The target was an antibiotic biosynthesis monooxygenase from Bordetella, or possibly one domain of it, with this sequence: MALHVIASFAARPESFKQVRELLISLIEPIRQDPGCIQCDLVTSADRPLELLFVEQWRGAPELERHLADPGIASVVQQAAPMLARPFSLERFTPVG

The starting binder was a nanobody (VHH) of 118 residues: QVQLVESGGGLVQPGGSLRLSCAASGFTFSRYNMNWYRQVPGQGLEWVTSIQSGGFKFYADSVKGRFTVSRDNPKSTVSLQMNSLKPEDTGVYYCMAESFFNPGDKHWGQGTQVTVSS

Structure prediction before any mutation:
Amino acid sequence: MALHVIASFAARPESFKQVRELLISLIEPIRQDPGCIQCDLVTSADRPLELLFVEQWRGAPELERHLADPGIASVVQQAAPMLARPFSLERFTPVG
Amino acid sequence: QVQLVESGGGLVQPGGSLRLSCAASGFTFSRYNMNWYRQVPGQGLEWVTSIQSGGFKFYADSVKGRFTVSRDNPKSTVSLQMNSLKPEDTGVYYCMAESFFNPGDKHWGQGTQVTVSS
């Protein structure tokens, strides 16, 4: 059962480029995870300081193992001072 | 069983101060991000402030410089010091705990009323 994930990073204006570069560095490691079906990093056209990972995972256990990786927690902690609000992550099940 | 219990609400005049507390039990408190939200009558929930498990603090623009969030991990409590209160701060204040590792695992308190009025 595929699990869709949106992870949102709302950068402070002065830190947007730093947040973007930090998150770009995660794209390939995430894509190499055997549980990862898809991982794209996108910007929001409507909220230009938001950076979103749009992800698809093989299942909840694969996502949970990924999120338990200390390296992922380290990046989130490194990003925190550069964000306007806390990082958020939402899980979705496709309906269509 | 996870429980979050808010306290410290009340009636205060504009310009006054209140200190809210949220006592937590039933989970490993130090691993959770703690949040304060408020609900103004007739409106949805508004995020107010957060303190991450590592101690980093976030504030909504409307409360920066007036509110201070803190946590005491040994006592499993989070506190919100509210200074220079305005009538716009009136609402029911909720404590919410969220784990980074299980983001769907959100736990809410029952809320405490804050009323700022002459």
């Amino acid at each position: 059962m595929a699990l869709h994930v949106i992870a949102s990073f709302a950068a402070r204006p002065e830190s947007f480029k730093q947040v973007r570069e930090l998150l770009i560095s995660l794209i390939e490691p995430i894509r190499q995870d055997p549980g990862c079906i898809q991982c794209d990093l996108v910007t929001s056209a409507d909220r230009p300081l938001e950076l979103l990972f749009v992800e698809q995972w093989r299942g909840a256990p694969e996502l949970e193992r990924h999120l338990a990786d200390p390296g992922i927690a380290s990046v989130v902690q490194q990003a925190a001072p550069m964000l306007a609000r806390p990082f958020s992550l939402e899980r979705f099940t496709p309906v269509g | 069983q996870v429980q979050l219990v808010e306290s410290g609400g009340g009636l205060v005049q504009p310009g006054g101060s209140l200190r809210l507390s949220c006592a937590a039990s039933g989970f490993t408190f130090s691993r959770y991000n703690m949040n304060w939200y408020r609900q103004v009558p007739g409106q949805g929930l508004e995020w107010v402030t957060s303190i991450q498990s590592g101690g980093f603090k976030f504030y909504a623009d409307s409360v920066k410089g007036r509110f201070t969030v803190s946590r005491d991990n040994p006592k499993s409590t989070v506190s919100l010091q509210m200074n220079s209160l305005k009538p716009e701060d009136t609402g029911v204040y909720y404590c919410m705990a969220e784990s980074f590792f299980n983001p769907g695992d959100k736990h809410w308190g029952q809320g405490t009323q804050v009323t700022v009025s002459s």

The site on the target comprised a helical region (Leu67, Ile72, Ala73, Val76, Gln77, Ala80 and Pro81), a loop from Leu83 to Phe87, and a strand from Ser88 to Arg91. Residues were numbered sequentially along each chain, without an antibody numbering scheme. All structures and binding changes described here were computed predictions, not experimental observations.

Each trial made one mutation in the working design, meaning the best design up to that point. The starting nanobody could not be placed reliably on the target, so its contacts were unknown.

The first trial changed binder Phe56 to Trp, enlarging an aromatic side chain in CDR2. The mutation was predicted to weaken binding and was discarded. The variant also lacked a dependable pose, which left no structural basis for an explanation.

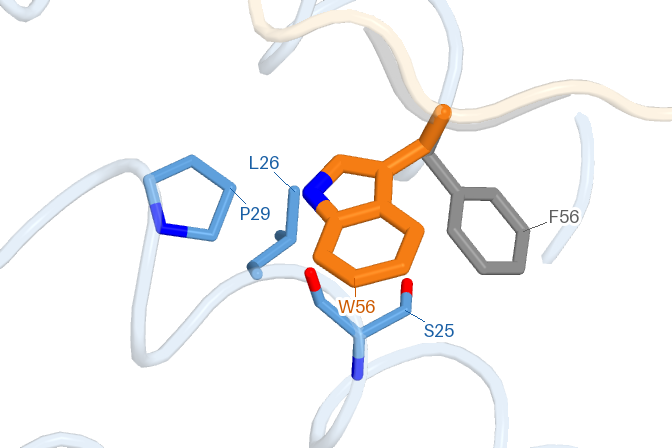
Phe56 to Trp is overlaid on the variant's pose near target Ser25, Leu26 and Pro29, with the old side chain gray, the new one orange and target residues blue. These views use one predicted model apiece and draw its polar contacts as dashes; a bond that most other predictions lack is treated as absent in the text.

The second trial changed Pro103 to Arg in the binder's CDR3, replacing a rigid ring with a long, positively charged side chain. Computed binding went down, and proline was retained. The placement stayed uncertain, so the effects of size and charge could not be separated.

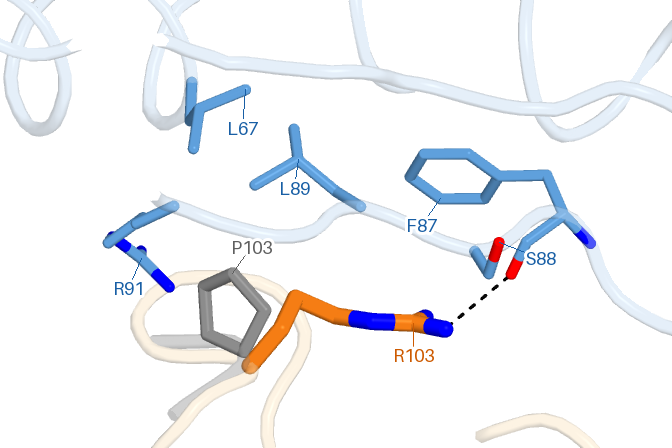
Pro103 to Arg is shown with target Leu67, Phe87, Ser88, Leu89 and Arg91.

The third trial changed binder Phe56 to Pro. Predicted binding was reduced, and the mutation was dropped. Proline removed the aromatic ring and would have constrained the CDR2 backbone, but without a reliable pose neither could be identified as the cause.

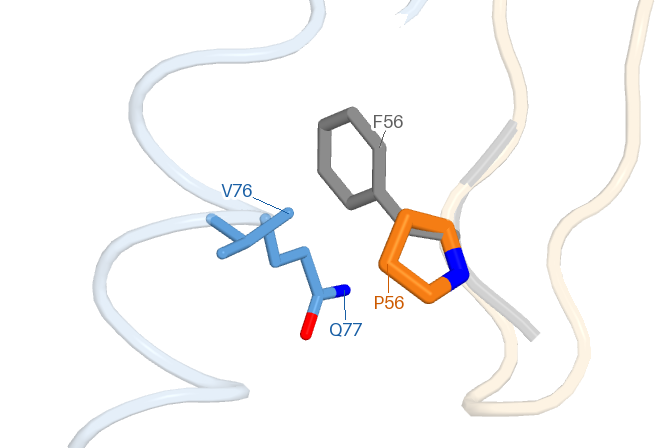
Phe56 to Pro is overlaid on the variant's pose near target Val76 and Gln77.

In the fourth trial, binder Phe101 to Ala cut a CDR3 side chain back to a methyl group. Predicted binding was essentially unchanged, and the starting sequence remained the working design. Neither version had a settled position on the target, so the comparison said little about the ring's role in a formed interface.

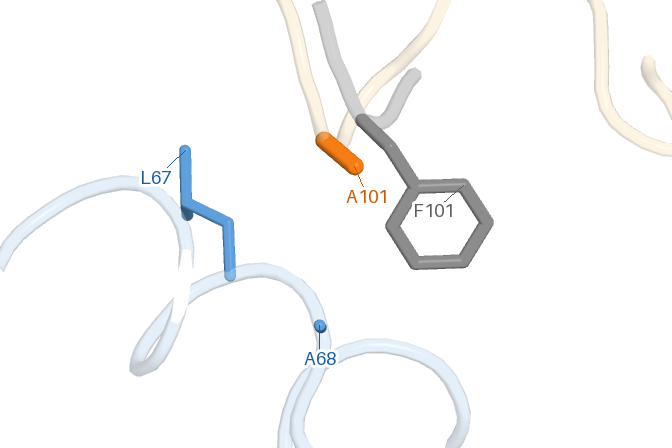
Phe101 to Ala is shown with target Leu67 and Ala68.

The fifth trial, Ser50 to Gly, removed a small polar side chain from the binder's CDR2. This was computed to be unfavorable and was not kept. The pose remained unresolved, and no contact could account for the result.

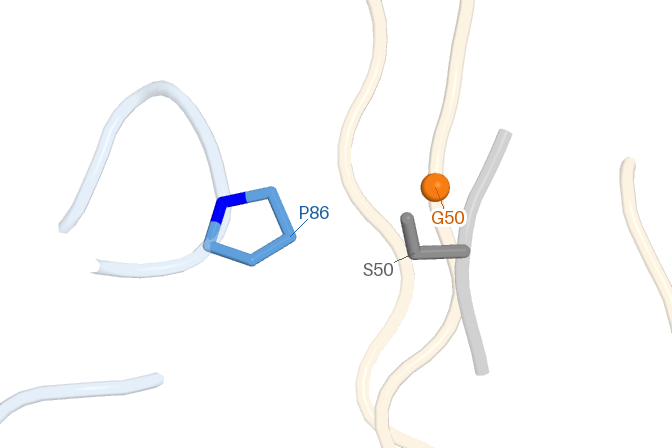
Ser50 to Gly is shown with target Pro86.

The sixth trial placed a large hydrophobic ring at the same binder position, Ser50 to Phe. It was predicted to destabilize the complex and was set aside. There was again no reliable pose, although serine had now outperformed both a smaller and a larger residue.

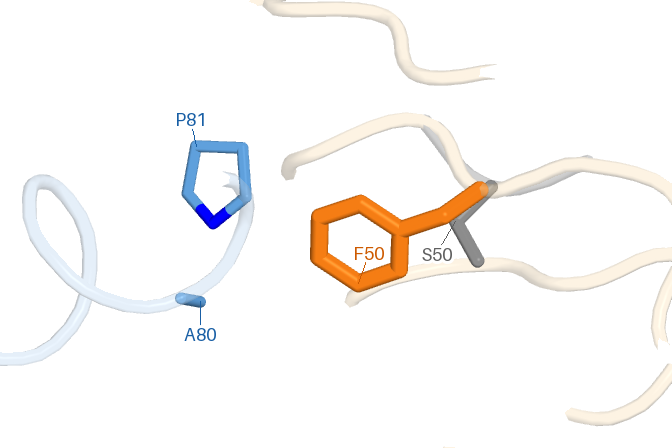
Ser50 to Phe is overlaid on the variant's pose near target Ala80 and Pro81.

The seventh trial changed binder Pro103 to Ala. Predicted binding was greatly improved, and the variant became the working design. The nanobody now adopted a well-defined pose, in which Ala103 formed a backbone-to-backbone hydrogen bond with target Leu89 and packed against target Glu90. Unlike proline, alanine has a backbone NH, which probably helped CDR3 pair with the target strand. Arginine also has that NH and had fared poorly, so a small, uncharged side chain appeared to matter as well.

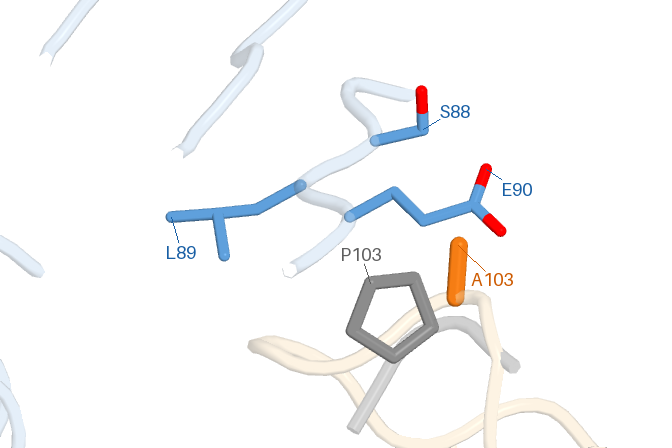
Pro103 to Ala is overlaid on the variant's pose beside target Ser88, Leu89 and Glu90.

The eighth trial changed Phe100 to Leu in the binder's CDR3, where the ring had rested against target Val76 and Phe87. Computed binding went down, so phenylalanine stayed. The variant could no longer be placed reliably. Leucine preserved the hydrophobic character, which suggested that its shape suited this surface less well.

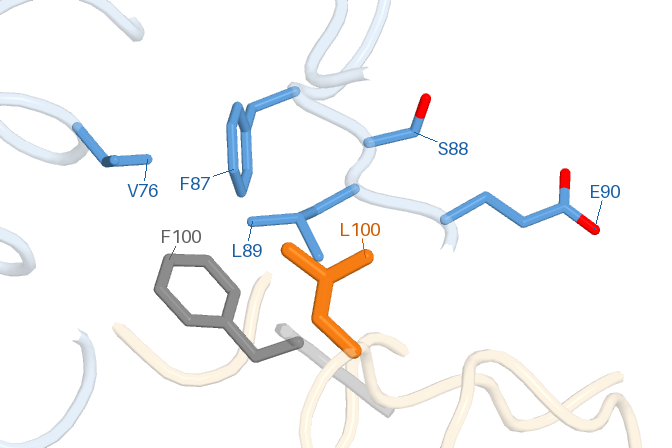
Phe100 to Leu is overlaid on the working design's pose, with target Val76, Phe87 and Ser88 to Glu90.

The ninth trial changed binder Phe101 to Glu. The phenylalanine had packed against target Leu67, Ile72, Ala73 and Phe87, with a backbone hydrogen bond to target Arg91. The mutation was predicted to weaken binding severely and was rejected. The defined pose disappeared, probably because a carboxylate is costly to bury among nonpolar side chains and could not replace the ring's packing.

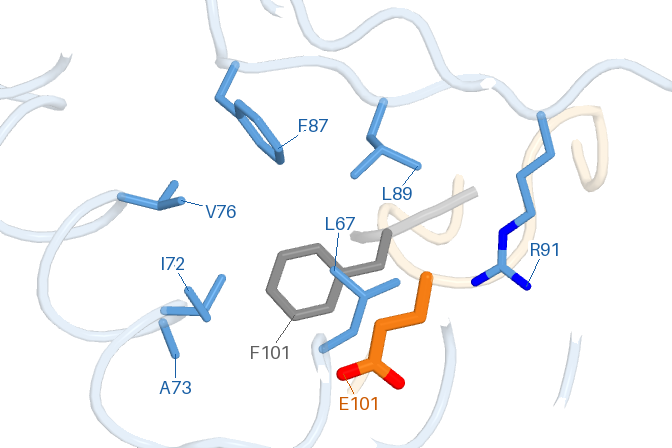
Phe101 to Glu is overlaid on the working design's pose, with target residues including Leu67, Ile72, Ala73, Phe87 and Arg91.

The tenth trial changed Phe58 to Leu in the binder's CDR2. This ring had lain across target Ala80 and the loop residues Leu83, Ala84, Arg85 and Pro86. Predicted binding was sharply reduced, and the working design was left as it stood. No dependable pose remained. A smaller aliphatic side chain presumably could not cover the loop as the flat ring had.

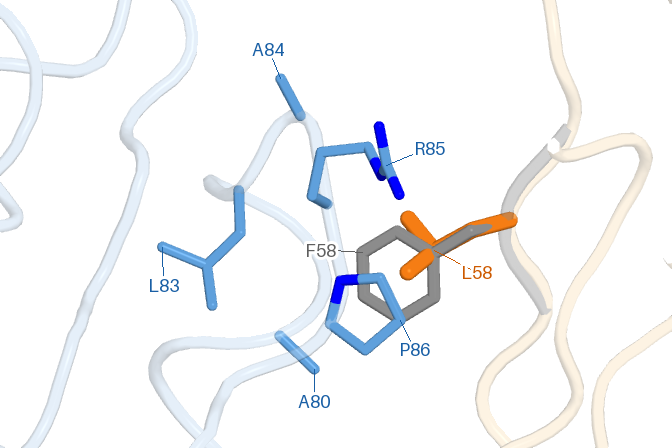
Phe58 to Leu is overlaid on the working design's pose, with target Ala80 and Leu83 to Pro86.

The eleventh trial changed Gln52 to Asp, also in the binder's CDR2. The glutamine had only grazed target Ala80, Pro86 and Phe87. The mutation was predicted to strengthen binding greatly and joined Ala103 in the working design. Asp52 stayed in marginal contact with target Ala80 and Pro86, no longer reached Phe87, and formed no salt bridge. The contacts did not explain the gain, though a shorter side chain may have fitted more easily beside the target loop.

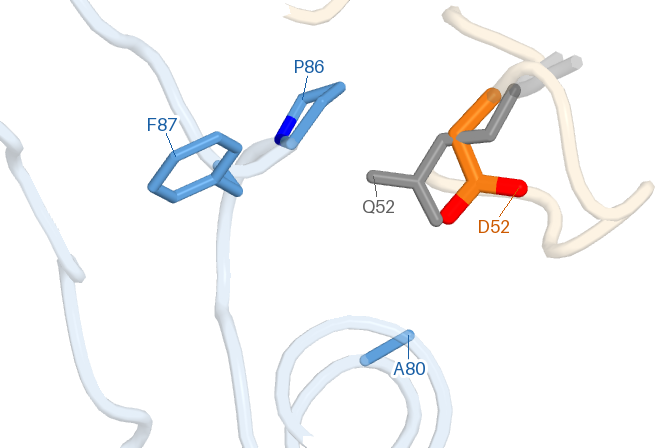
Gln52 to Asp is shown with target Ala80, Pro86 and Phe87.

The twelfth trial changed binder Ser99 to Gly, at a CDR3 position with no persistent target contact. This was computed to be favorable and was carried forward. Gly99 made no persistent contact either, so any benefit was probably indirect. Glycine permits a wider range of backbone angles, which may have helped position the neighboring Phe100 and Phe101.

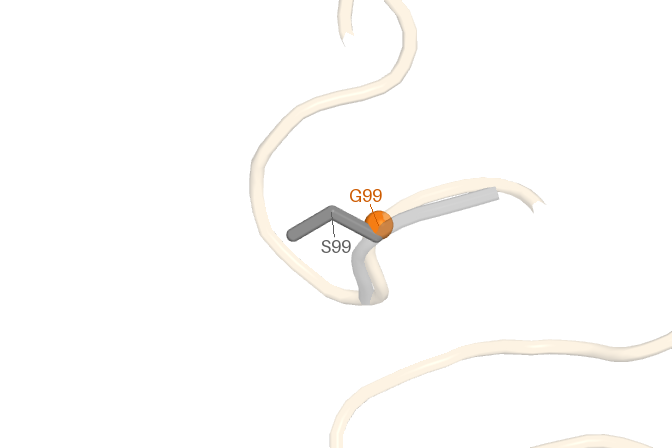
Ser99 to Gly is shown, with no target residue close enough to be drawn.

The thirteenth trial changed Asn102 to Tyr in the binder's CDR3, where asparagine had packed against target Arg91. Computed binding went down steeply, and the mutation was discarded. Tyr102 found no lasting contact. Binder Phe101 left target Ile72 and Phe87 and met Ala68, while binder Tyr37 lost its hydrogen bond to target Arg85. Binder Phe100 gained contact with target Leu67, and binder Ala103 a backbone hydrogen bond to target Arg91. The bulky residue appeared to have rearranged CDR3 at the expense of Phe101's packing.

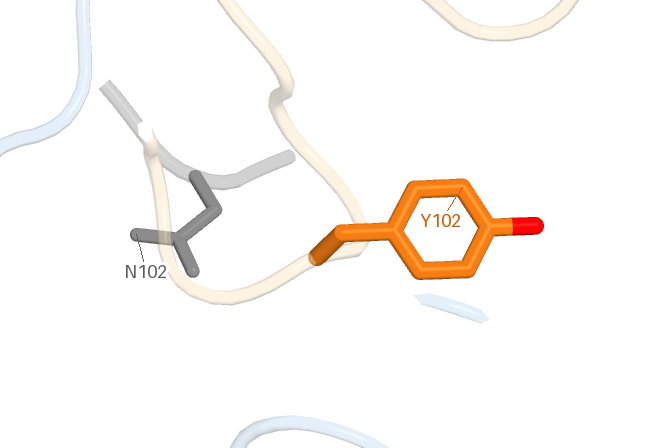
Asn102 to Tyr is overlaid on the variant's pose, with no target residue close enough to be drawn.

The fourteenth trial changed binder Phe58 to Ile, replacing the ring that covered target Ala80 and Leu83 through Pro86. It was predicted to destabilize the complex strongly and was not adopted. As with leucine, the pose became uncertain. The two results together suggested that this position needed a broad aromatic face and that hydrophobicity alone was insufficient.

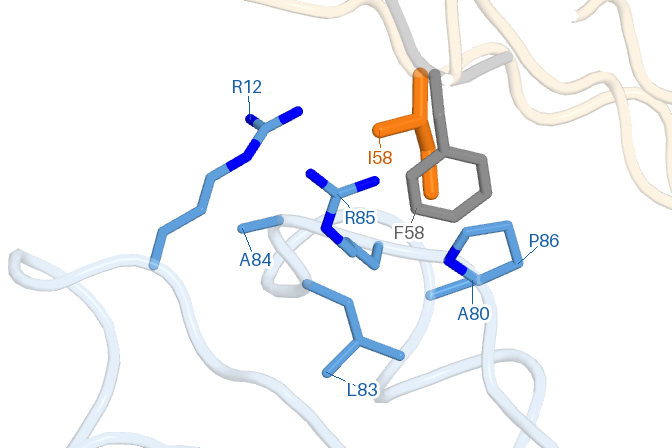
Phe58 to Ile is shown with target Arg12, Ala80 and Leu83 to Pro86.

The fifteenth trial changed binder Ala103 to Pro, restoring the original residue where alanine had hydrogen-bonded to target Leu89 and packed against Glu90. Predicted binding was greatly reduced, and alanine was retained. Proline touched both target residues, but the backbone hydrogen bond was gone, consistent with its missing NH. Binder Phe100 also lost contact with target Phe87, and binder Tyr37 its bond to target Arg85. New packing between binder Phe101 and target Val76 evidently did not compensate.

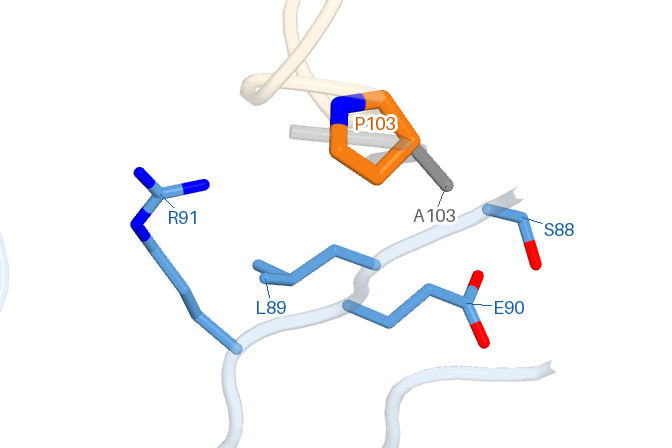
Ala103 to Pro is shown with target Ser88, Leu89, Glu90 and Arg91.

The sixteenth trial, binder Phe56 to Tyr, added a hydroxyl to a ring that had packed against target Ala80 and Pro81. Predicted binding was about the same, and the working design kept phenylalanine. Tyr56 made the same contacts, probably because ring size and shape were preserved, unlike with tryptophan or proline. The hydrogen bond from binder Tyr37 to target Arg85 was lost without an evident penalty.

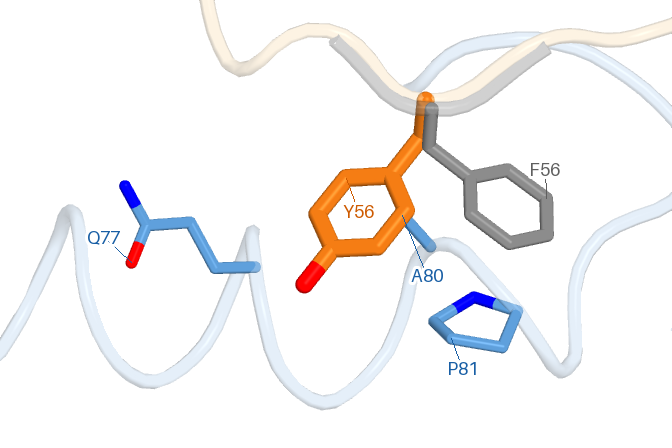
Phe56 to Tyr is shown with target Gln77, Ala80 and Pro81.

The seventeenth trial changed binder Phe100 to Ile, at the position that packed on target Val76 and Phe87. Computed binding barely moved, and the mutation was not taken up. Ile100 only brushed target Phe87, and the bond between binder Tyr37 and target Arg85 was again absent. An aromatic ring therefore seemed optional here. The contacts did not explain why isoleucine was tolerated when leucine was not, although leucine had been tested before Asp52 and Gly99 were introduced.

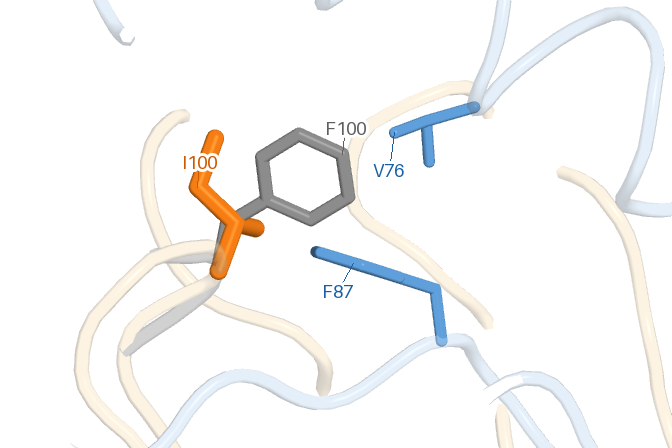
Phe100 to Ile is shown with target Val76 and Phe87.

The eighteenth trial changed Asn33 to Ser in the binder's CDR1. The asparagine had lightly touched target Pro86 and Phe87. This was computed to be highly unfavorable and was rejected. Ser33 kept no stable contact, and the pose shifted. Binder Phe58 lost target Ala84, and binder Phe101 lost both target Ile72 and its backbone hydrogen bond to Arg91. Binder Ala103 took up a backbone bond to target Arg91, and binder Phe100 reached target Leu67. Despite its slight contact, Asn33 may have helped hold the other binding loops in place.

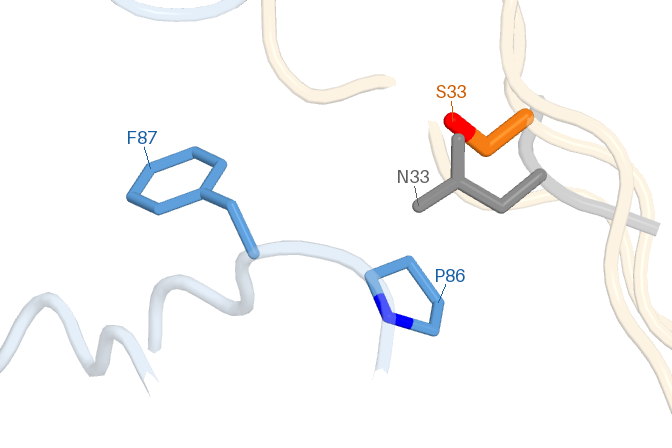
Asn33 to Ser is shown with target Pro86 and Phe87.

The nineteenth trial changed Gly104 to Val in the binder's CDR3, where glycine had made only glancing contact with target Glu90. The mutation was predicted to weaken binding and was dropped. Val104 packed against target Glu90, but binder Ala103 lost its own packing there, and binder Asn102 lost target Arg91. The branched side chain probably displaced its neighbors from the strand.

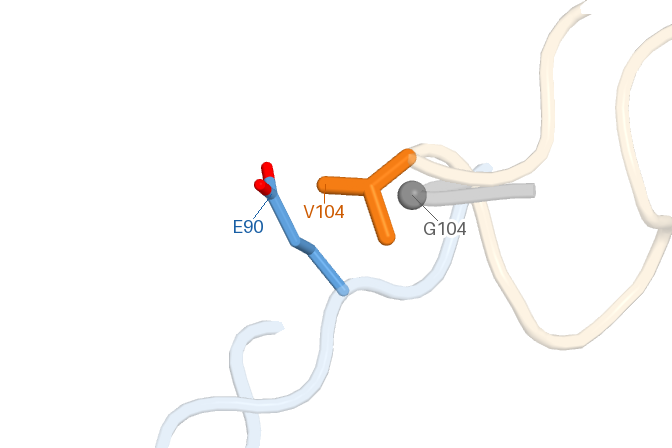
Gly104 to Val is shown with target Glu90.

The best design overall combined Gln52 to Asp, Ser99 to Gly and Pro103 to Ala. It had a confidently modelled interface, and its predicted binding was greatly improved over the start.

Its sequence was: QVQLVESGGGLVQPGGSLRLSCAASGFTFSRYNMNWYRQVPGQGLEWVTSIDSGGFKFYADSVKGRFTVSRDNPKSTVSLQMNSLKPEDTGVYYCMAEGFFNAGDKHWGQGTQVTVSS

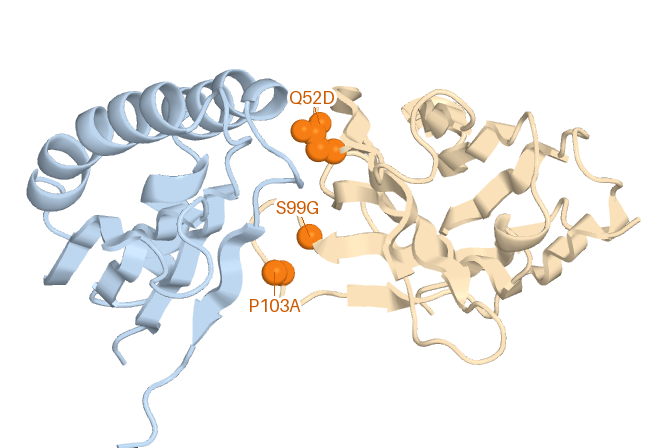
The final complex is shown with the target pale blue, the binder pale orange and the side chains that differ from the start as orange spheres.

Against this target, the predictions favored aromatic packing combined with backbone pairing along the exposed strand. Binder Phe58 covered target Ala80 and Leu83 through Pro86, while binder Phe101 occupied the nonpolar patch of target Leu67, Ile72 and Phe87. Binder position 103 was best served by a small residue with a free backbone NH beside target Leu89. Compact neighbors, Asn102 and Gly104, appeared to preserve that arrangement.

The supporting positions allowed some latitude. Binder position 56 accepted phenylalanine or tyrosine against target Ala80 and Pro81, and position 100 accepted phenylalanine or isoleucine near target Phe87. Binder Ser50 packed on target Pro86. In the binder framework, Trp47 and Tyr37 both engaged target Arg85, although the Tyr37 hydrogen bond seemed dispensable. The predictions also favored binder Asp52, Gly99 and Asn33, despite their having little or no direct contact.

The clearest features to avoid in the binder, by these predictions, were proline or arginine at 103, leucine or isoleucine at 58, a negative charge at 101, added bulk at 102 or 104, and shortening Asn33 to serine.